# Mutations in a minibinder directed at a DUF3144 domain

A histidine, the only one in the binding site, lay among tyrosine, arginine and asparagine side chains on the target, a DUF3144 domain-containing protein from Alphaproteobacteria. An 82-residue minibinder with two helices was modelled against this largely helical surface. All structures and binding changes described here were computational predictions rather than observations.

Target sequence: MTEESDELTLNTQIANQFINIANSLISDGKPAMAIASGLRHASANFSAFAIASSQLTPPPLDTLNSEFNELFTYYFERHRENTPNDLGLEALIEKAKNEI

Starting binder sequence: SSLRERAERLIAILIELAAAGDKLRKRIAKKEEEIAKGPDDPYNNMQKGVLAMLKRQLELVIETFNAVAAKLDKVLEEMKAQ

A model of the two together, with the target as the first chain:
């Protein structure tokens, strides 16, 4: 019953803090794909640290991968539904620069 | 002739840039509304980054429009001098 409340879980609260950092990097002009790669790199490193520190053997990689796949699928569908058609801005800007 | 053809190309580019700017302004307004109405969750928080990207694109379009318009003014002055 409580899982549908408007209250954020700890995991969601922590994820929002990392998204705040990613948004700041976007504002600084870093490419979104590079930011996504960096987040995956950091997540793998810290997850391995936490699992090793908890002496969990074998490491639960199948569970971690399933959790990621479920989250990715959920967010990808939402982002895809909200992605408008490409405006061709890069080509248009290049065309304009060639004429000035 | 050659100046006239260049002026025509610059005008066409200005029309394209204006259309792109209008579409970006609409996307920005829609995104701002979605963010304001949405919950405080990671998906909605990520939309603030998308909004920042759209605003930078609009700034680039406006900057480019102004540069092309300035070039067109120069071309038109050169045509008047002929």
């Amino acid at each position: 019953m409580t899982e549908e409340s408007d209250e954020l879980t700890l995991n969601t609260q922590i994820a929002n803090q990392f998204i705040n950092i990613a948004n700041s990097l976007i504002s600084d002009g870093k490419p979104a794909m590079a930011i996504a790669s960096g987040l995956r790199h950091a997540s793998a490193n810290f997850s391995a640290f936490a699992i090793a520190s908890s002496q969990l053997t074998p490491p639960p990689l199948d569970t971690l991968n399933s959790e990621f796949n479920e989250l990715f699928t959920y967010y990808f569908e939402r982002h895809r539904e909200n992605t408008p058609n490409d405006l061709g801005l890069e080509a248009l800007i290049e065309k304009a620069k060639n004429e000035i | 002739s050659s100046l006239r053809e260049r002026a025509e190309r610059l005008i066409a580019i200005l029309i394209e840039l204006a259309a792109a700017g209008d579409k970006l302004r609409k996307r920005i307004a829609k995104k701002e509304e979605e963010i304001a109405k949405g919950p405080d969750d990671p998906y909605n928080n990520m939309q603030k980054g998308v909004l920042a990207m759209l605003k930078r694109q609009l700034e680039l379009v406006i900057e480019t429009f102004n540069a092309v318009a300035a070039k067109l003014d120069k071309v038109l002055e050169e045509m008047k001098a002929q």

In each round, a script mutated the best binder so far, termed the working design, and the variant was compared with it. Mutated positions always belong to the binder.

## Round 1: Arg9Lys + Leu24Phe

In the first helix, Arg9 formed a salt bridge with target Glu99, and Leu24 rested on target Leu87. The Arg9Lys + Leu24Phe variant was predicted to bind less strongly. Lys9 only grazed Glu99, while Phe24 shifted to target Asp86 and Leu89. The shorter lysine may have lacked the reach for the bridge, although either mutation could have been responsible.

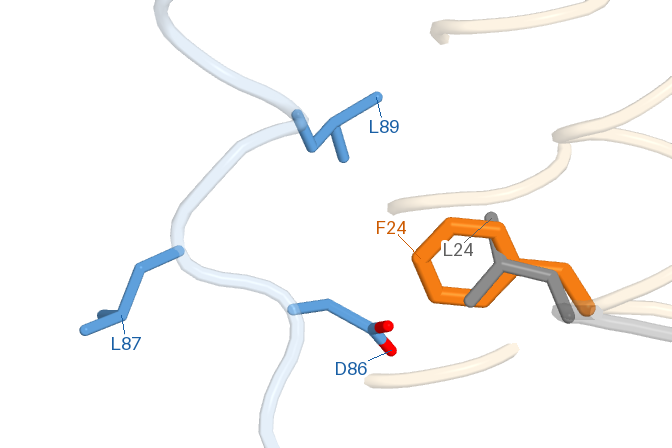
Leu24Phe beside target Asp86, Leu87 and Leu89, with the old side chain in gray, the new one in orange and target residues in blue. Dashes in these pictures mark polar contacts in a single prediction; the text counts only contacts that most of the models share.

## Round 2: Arg27Leu + Gly49Ala

Arg27, in the first helix, lay along target Pro84 and Leu87 and hydrogen-bonded to the backbone of target Asn85. The backbone of Gly49, in the second helix, bonded to target Asn23. The binder bearing Arg27Leu + Gly49Ala was expected to engage the target less tightly than the working design. Leu27 retained only Pro84. Ala49 touched target Asn23 and Ile26 without the hydrogen bond, and binder Met46 left target Ile19. Either lost bond might have mattered.

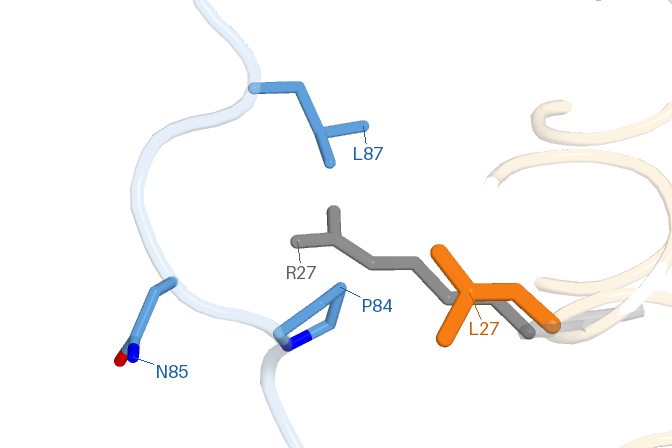
Arg27Leu with target Pro84, Asn85 and Leu87.

## Round 3: Asp40Asn

Asp40, in the loop between the binder's helices, merely brushed target Leu8 and Asn16. In the model, the Asp40Asn mutant looked like neither a gain nor a loss. Asn40 was equally peripheral, suggesting that the negative charge contributed little.

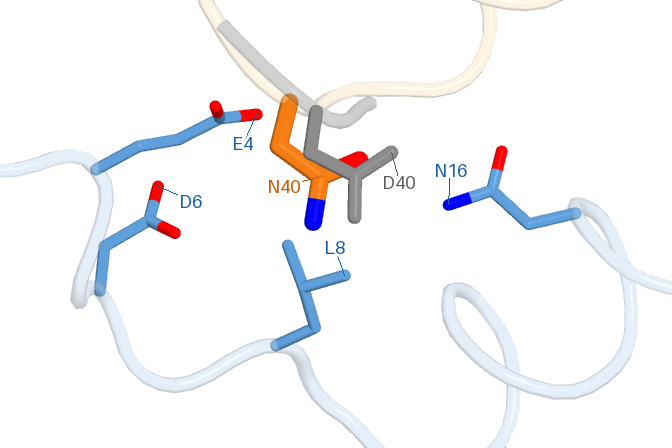
Asp40Asn near target Glu4, Asp6, Leu8 and Asn16.

## Round 4: Leu17Tyr

Leu17, in the first helix, made a hydrophobic contact with target Leu92. The Leu17Tyr variant was predicted to bind far less strongly. Tyr17 touched target Leu92 and Ala96 and hydrogen-bonded to the backbone of Leu92 and Ile93. However, binder Ile13 lost target Ala96, and binder Thr64 lost target Ile93. The large ring probably disturbed a close fit that its new bonds could not replace.

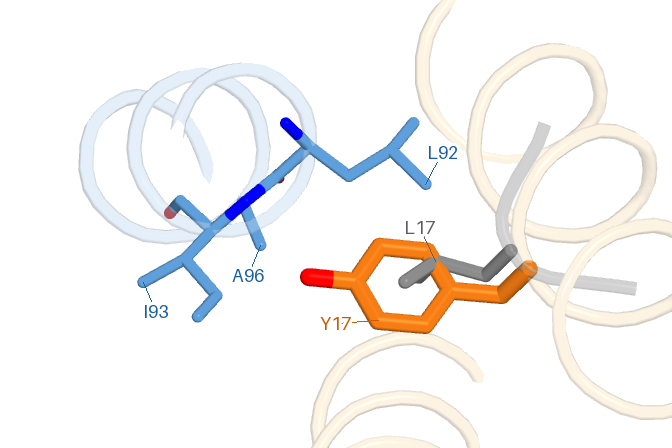
Leu17Tyr against target Leu92, Ile93 and Ala96.

## Round 5: Lys48Ser

Lys48, in the second helix, had only marginal contact with target Asn23. The binder bearing Lys48Ser engaged the target less tightly than the working design, according to the prediction. Ser48 was just as marginal, so the contacts did not explain the decline. Serine's lower helix propensity was one possible cause.

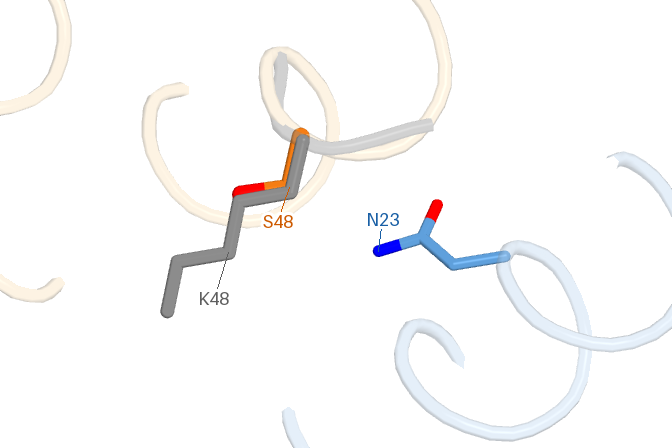
Lys48Ser near target Asn23.

## Round 6: Arg27Val + Thr64Ala

Arg27 spanned the target loop at Pro84, Asn85 and Leu87, while Thr64, in the second helix, sat against target Ile93. The Arg27Val + Thr64Ala mutant looked like a step backward in the model. Val27 reached only Pro84, and Ala64 scarcely met target Ala96. Binder Leu60 also lost Ile93, although binder Val68 gained Ala96. Both smaller side chains may have left the target less well covered.

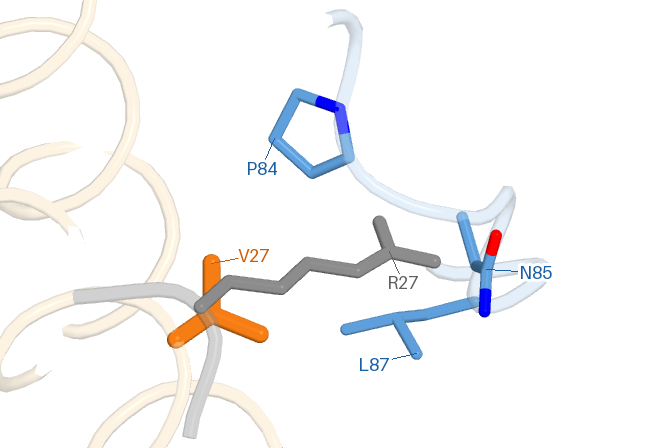
Arg27Val with target Pro84, Asn85 and Leu87.

## Round 7: Arg27Lys

Arg27, which touched target Pro84 and Leu87 and bonded to Asn85, was next replaced alone. The Arg27Lys variant was predicted to bind less strongly. Lys27 only skimmed target Asp86, and binder Lys23 and Leu24 both lost Leu87. Positive charge thus seemed insufficient. Like leucine and valine, lysine lacked the guanidinium group that probably helped hold this target loop in place.

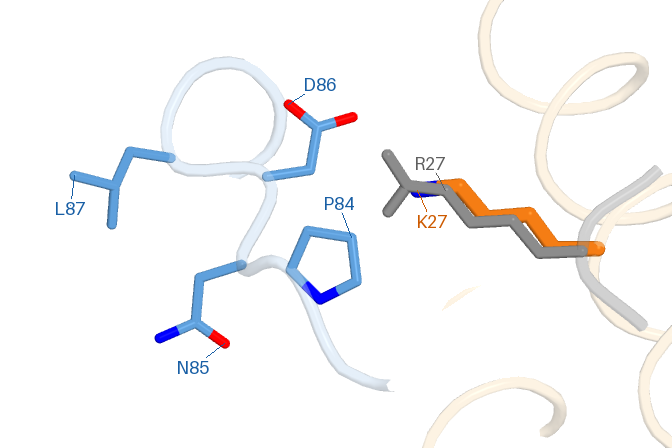
Arg27Lys beside target Pro84, Asn85, Asp86 and Leu87.

## Round 8: Asn45Phe

Asn45, early in the second helix, touched target Ile19 and hydrogen-bonded to target Asn20 and the backbone of Asn16. Its own backbone bonded to target Asn23. The binder bearing Asn45Phe was expected to engage the target about as tightly as the working design. Phe45 lay across Asn16, Ile19 and Asn20 and kept the Asn23 bond. Broader surface contact apparently offset the lost side-chain bonds, but the mutation was not retained.

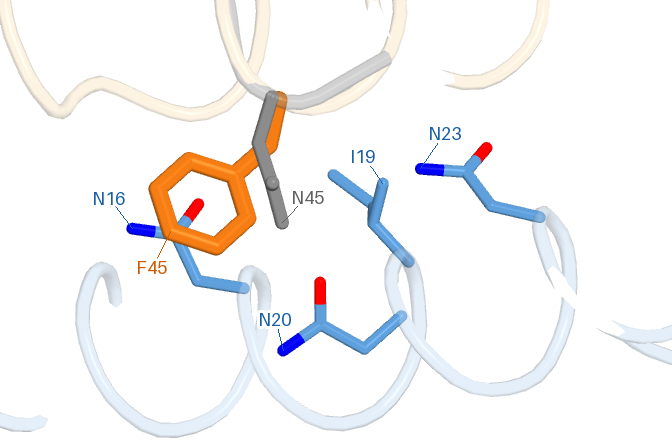
Asn45Phe with target Asn16, Ile19, Asn20 and Asn23.

## Round 9: Glu34Gln + Tyr43Phe

Glu34, in the first helix, hardly reached target Asn82. Tyr43, in the second, nestled against target Tyr75, Arg78 and His79 and hydrogen-bonded to Asn82 and the Arg78 backbone. The Glu34Gln + Tyr43Phe mutant looked like an improvement in the model and became the working design.

Gln34 now bonded to Asn82, while Phe43 kept the ring contacts and extended them to Asn82. Binder Gln47 lost its bond to His79. The neutral amide may have taken over a polar role from the tyrosine hydroxyl, but neither mutation could be credited alone.

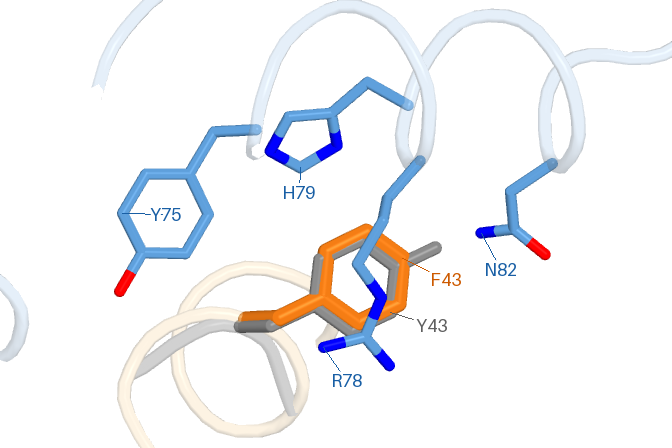
Tyr43Phe among target Tyr75, Arg78, His79 and Asn82.

## Round 10: Ala52Ile

Ala52, in the second helix, fell just short of firm contact with target Ile26 and Ser27. The Ala52Ile variant was predicted to bind more strongly and was carried forward. Ile52 settled against both residues. Its larger hydrocarbon side chain probably filled space that alanine had left open and buried more of the hydrophobic Ile26.

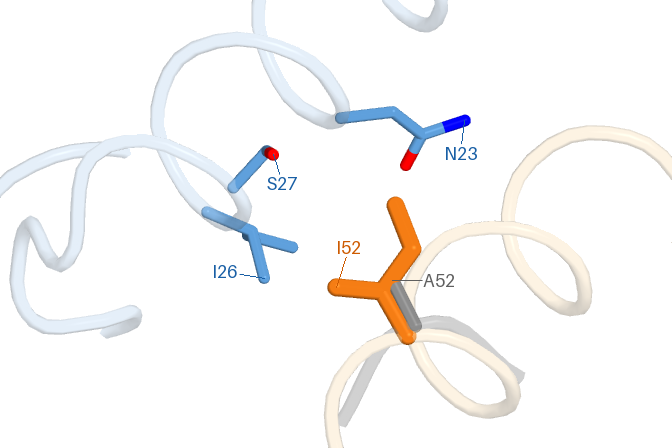
Ala52Ile beside target Asn23, Ile26 and Ser27.

## Round 11: Ile52Arg

The newly introduced Ile52 rested on target Ile26 and Ser27. The binder bearing Ile52Arg was computed to engage the target less tightly than the working design. Arg52 left Ile26 and only brushed target Asn23, Ser24 and Ser27. Together with alanine, this suggested that the position needed compact nonpolar bulk, which a long, charged side chain did not supply.

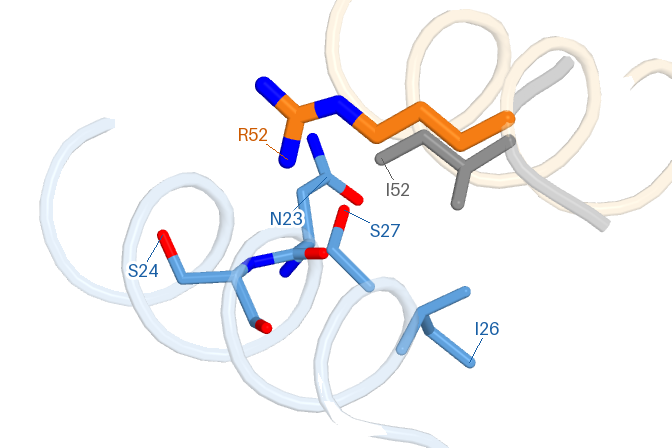
Ile52Arg near target Asn23, Ser24, Ile26 and Ser27.

## Round 12: Arg6Lys

Arg6, early in the first helix, hydrogen-bonded to the backbone of target Glu99. The Arg6Lys mutant looked essentially unchanged in predicted binding and was not kept. Lys6 preserved that bond and added a salt bridge to Glu99. The bridge may have offered little because binder Arg9 already paired with the same carboxylate.

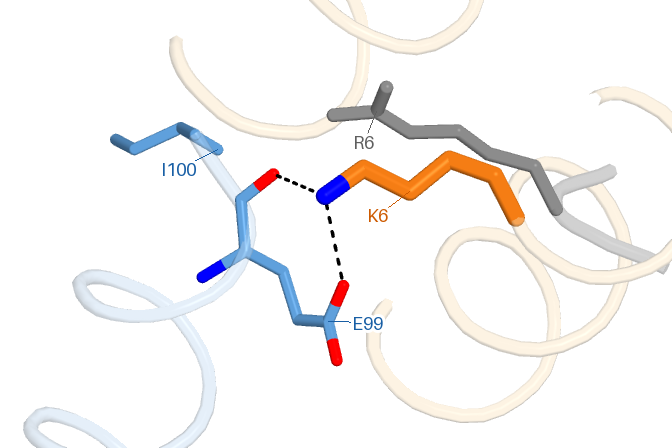
Arg6Lys with target Glu99 and Ile100.

## Round 13: Asp40Thr + Gly49Leu

Asp40 lay at the fringe of target Asn16, and the Gly49 backbone bonded to target Asn23. The Asp40Thr + Gly49Leu variant was predicted to bind far less strongly. Thr40 remained peripheral, whereas Leu49 met target Ile26 and lost the bond. Binder Leu24 and Arg27 lost target Leu87, and Leu24 also left target Leu89, which binder Val61 now touched.

As with alanine earlier, a side chain at position 49 may have obstructed the close approach that glycine allowed. Neither replacement was tested alone, however.

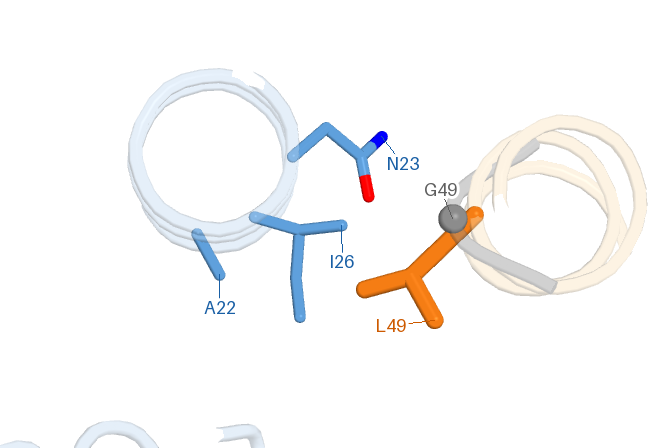
Gly49Leu beside target Ala22, Asn23 and Ile26.

## Round 14: Met46Thr

Met46, in the second helix, touched both Ile19 and His79 of the target. The binder bearing Met46Thr was predicted to engage the target more tightly than the working design, which it replaced. Thr46 kept only His79, but binder Gln47 switched its hydrogen bond from target Asn82 back to His79, and binder Ile52 gained target Asn23. The shorter side chain may have let its neighbours seat more closely.

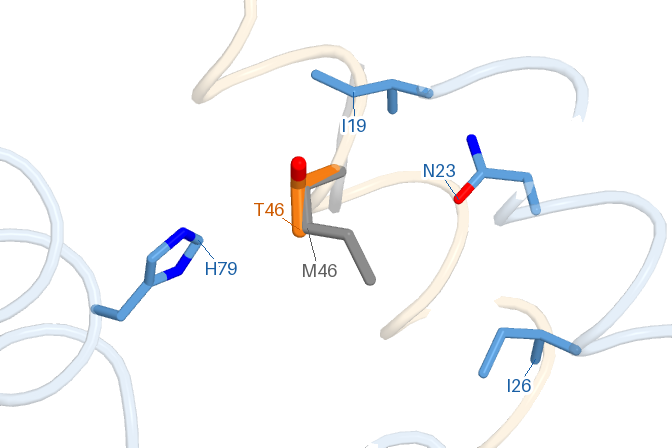
Met46Thr with target Ile19, Asn23, Ile26 and His79.

## Round 15: Glu16Asp

Glu16, in the first helix, leaned on target Leu92 and formed a salt bridge with target Lys95. In the model, the Glu16Asp mutant looked about equal to the working design and was not adopted. The shorter Asp16 kept Leu92 but lost the bridge. That ion pair probably added little, as is common where water competes for charged groups.

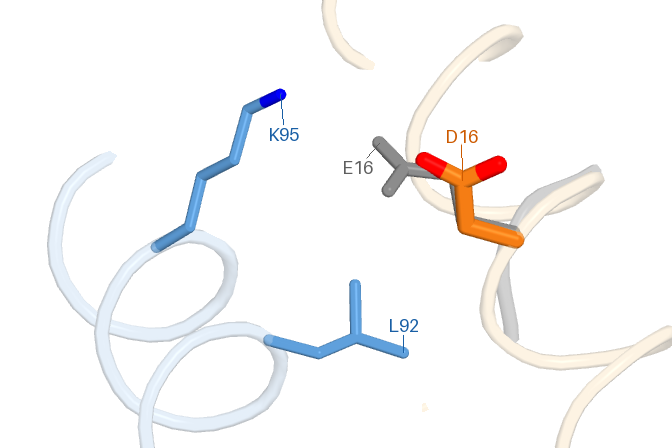
Glu16Asp beside target Leu92 and Lys95.

## Round 16: Gln47His

Gln47, in the second helix, hydrogen-bonded to target His79. The Gln47His variant was predicted to bind far less strongly. His47 lost that bond and only grazed target Asn82. Binder Phe43 lost Asn82, binder Asp41 lost a salt bridge with target Arg78, and binder Val61 replaced Leu24 on target Leu89. The rigid ring probably could not mimic the flexible amide and unsettled the surrounding interface.

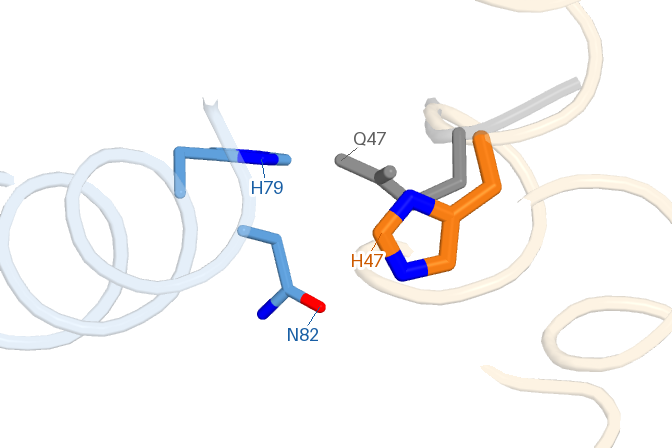
Gln47His near target His79 and Asn82.

## Round 17: Phe43Leu

Phe43 lay against target Tyr75, Arg78, His79 and Asn82. The binder bearing Phe43Leu was expected to engage the target less tightly than the working design. Leu43 kept all but Asn82. Binder Gln47 made closer contact with His79, but binder Asp41 lost its bridge to Arg78 and binder Ile52 left target Asn23. An aromatic ring probably covered this patch better than the smaller leucine.

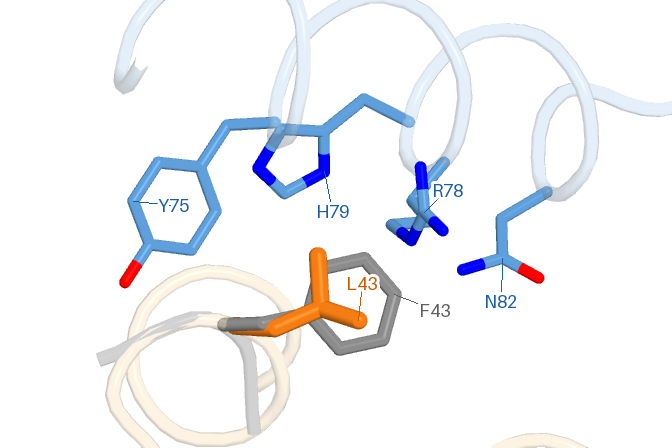
Phe43Leu among target Tyr75, Arg78, His79 and Asn82.

## Round 18: Ala67Val

Ala67, in the second helix, had only slight contact with the target's terminal Ile100. The Ala67Val mutant looked like an even trade in the model and was not retained. Val67 reached Ile100 while binder Val68 lost it, so one hydrophobic contact apparently just replaced another.

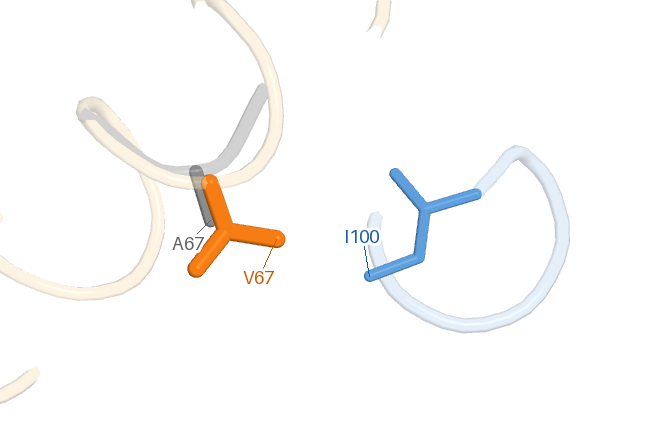
Ala67Val beside target Ile100.

## The final design

The best design carried Glu34Gln + Tyr43Phe + Met46Thr + Ala52Ile. It was predicted to bind far more strongly than the starting binder, and its interface was modelled with confidence.

Final binder sequence: SSLRERAERLIAILIELAAAGDKLRKRIAKKEEQIAKGPDDPFNNTQKGVLIMLKRQLELVIETFNAVAAKLDKVLEEMKAQ

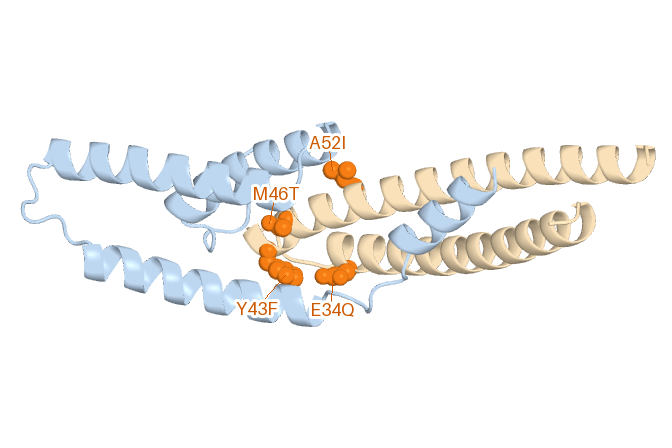
The final complex, with the target in pale blue, the binder in pale orange and side chains that differ from the start as orange spheres.

## What the target wants from a binder

Around target Tyr75, Arg78, His79 and Asn82, the predictions favored an aromatic ring at binder position 43, with Phe43 and Gln34 supported as a pair. They also favored a compact threonine at 46 and a glutamine at 47 able to bond to His79. Against target Ile26 and Ser27, position 52 did best with a branched hydrophobe. Glycine appeared safest at 49, facing target Asn23, although that evidence came only from paired mutations.

In the first helix, the predictions favored arginine at 27 for the target loop from Pro84 to Leu87, and leucine at 17 against target Leu92. Binder Arg9, Leu24 and Thr64 were tentatively worth preserving, as was Lys48 for reasons the contacts did not reveal. Binder positions 6, 16, 40, 45 and 67 tolerated the single mutations tried.

The models argued most strongly against tyrosine at 17, histidine at 47 and, less certainly, a large side chain at 49. They also disfavored arginine at 52 and leucine at 43. An added hydrogen bond or salt bridge did not by itself improve predicted binding, and the largest predicted losses all coincided with disruption of contacts elsewhere in the interface.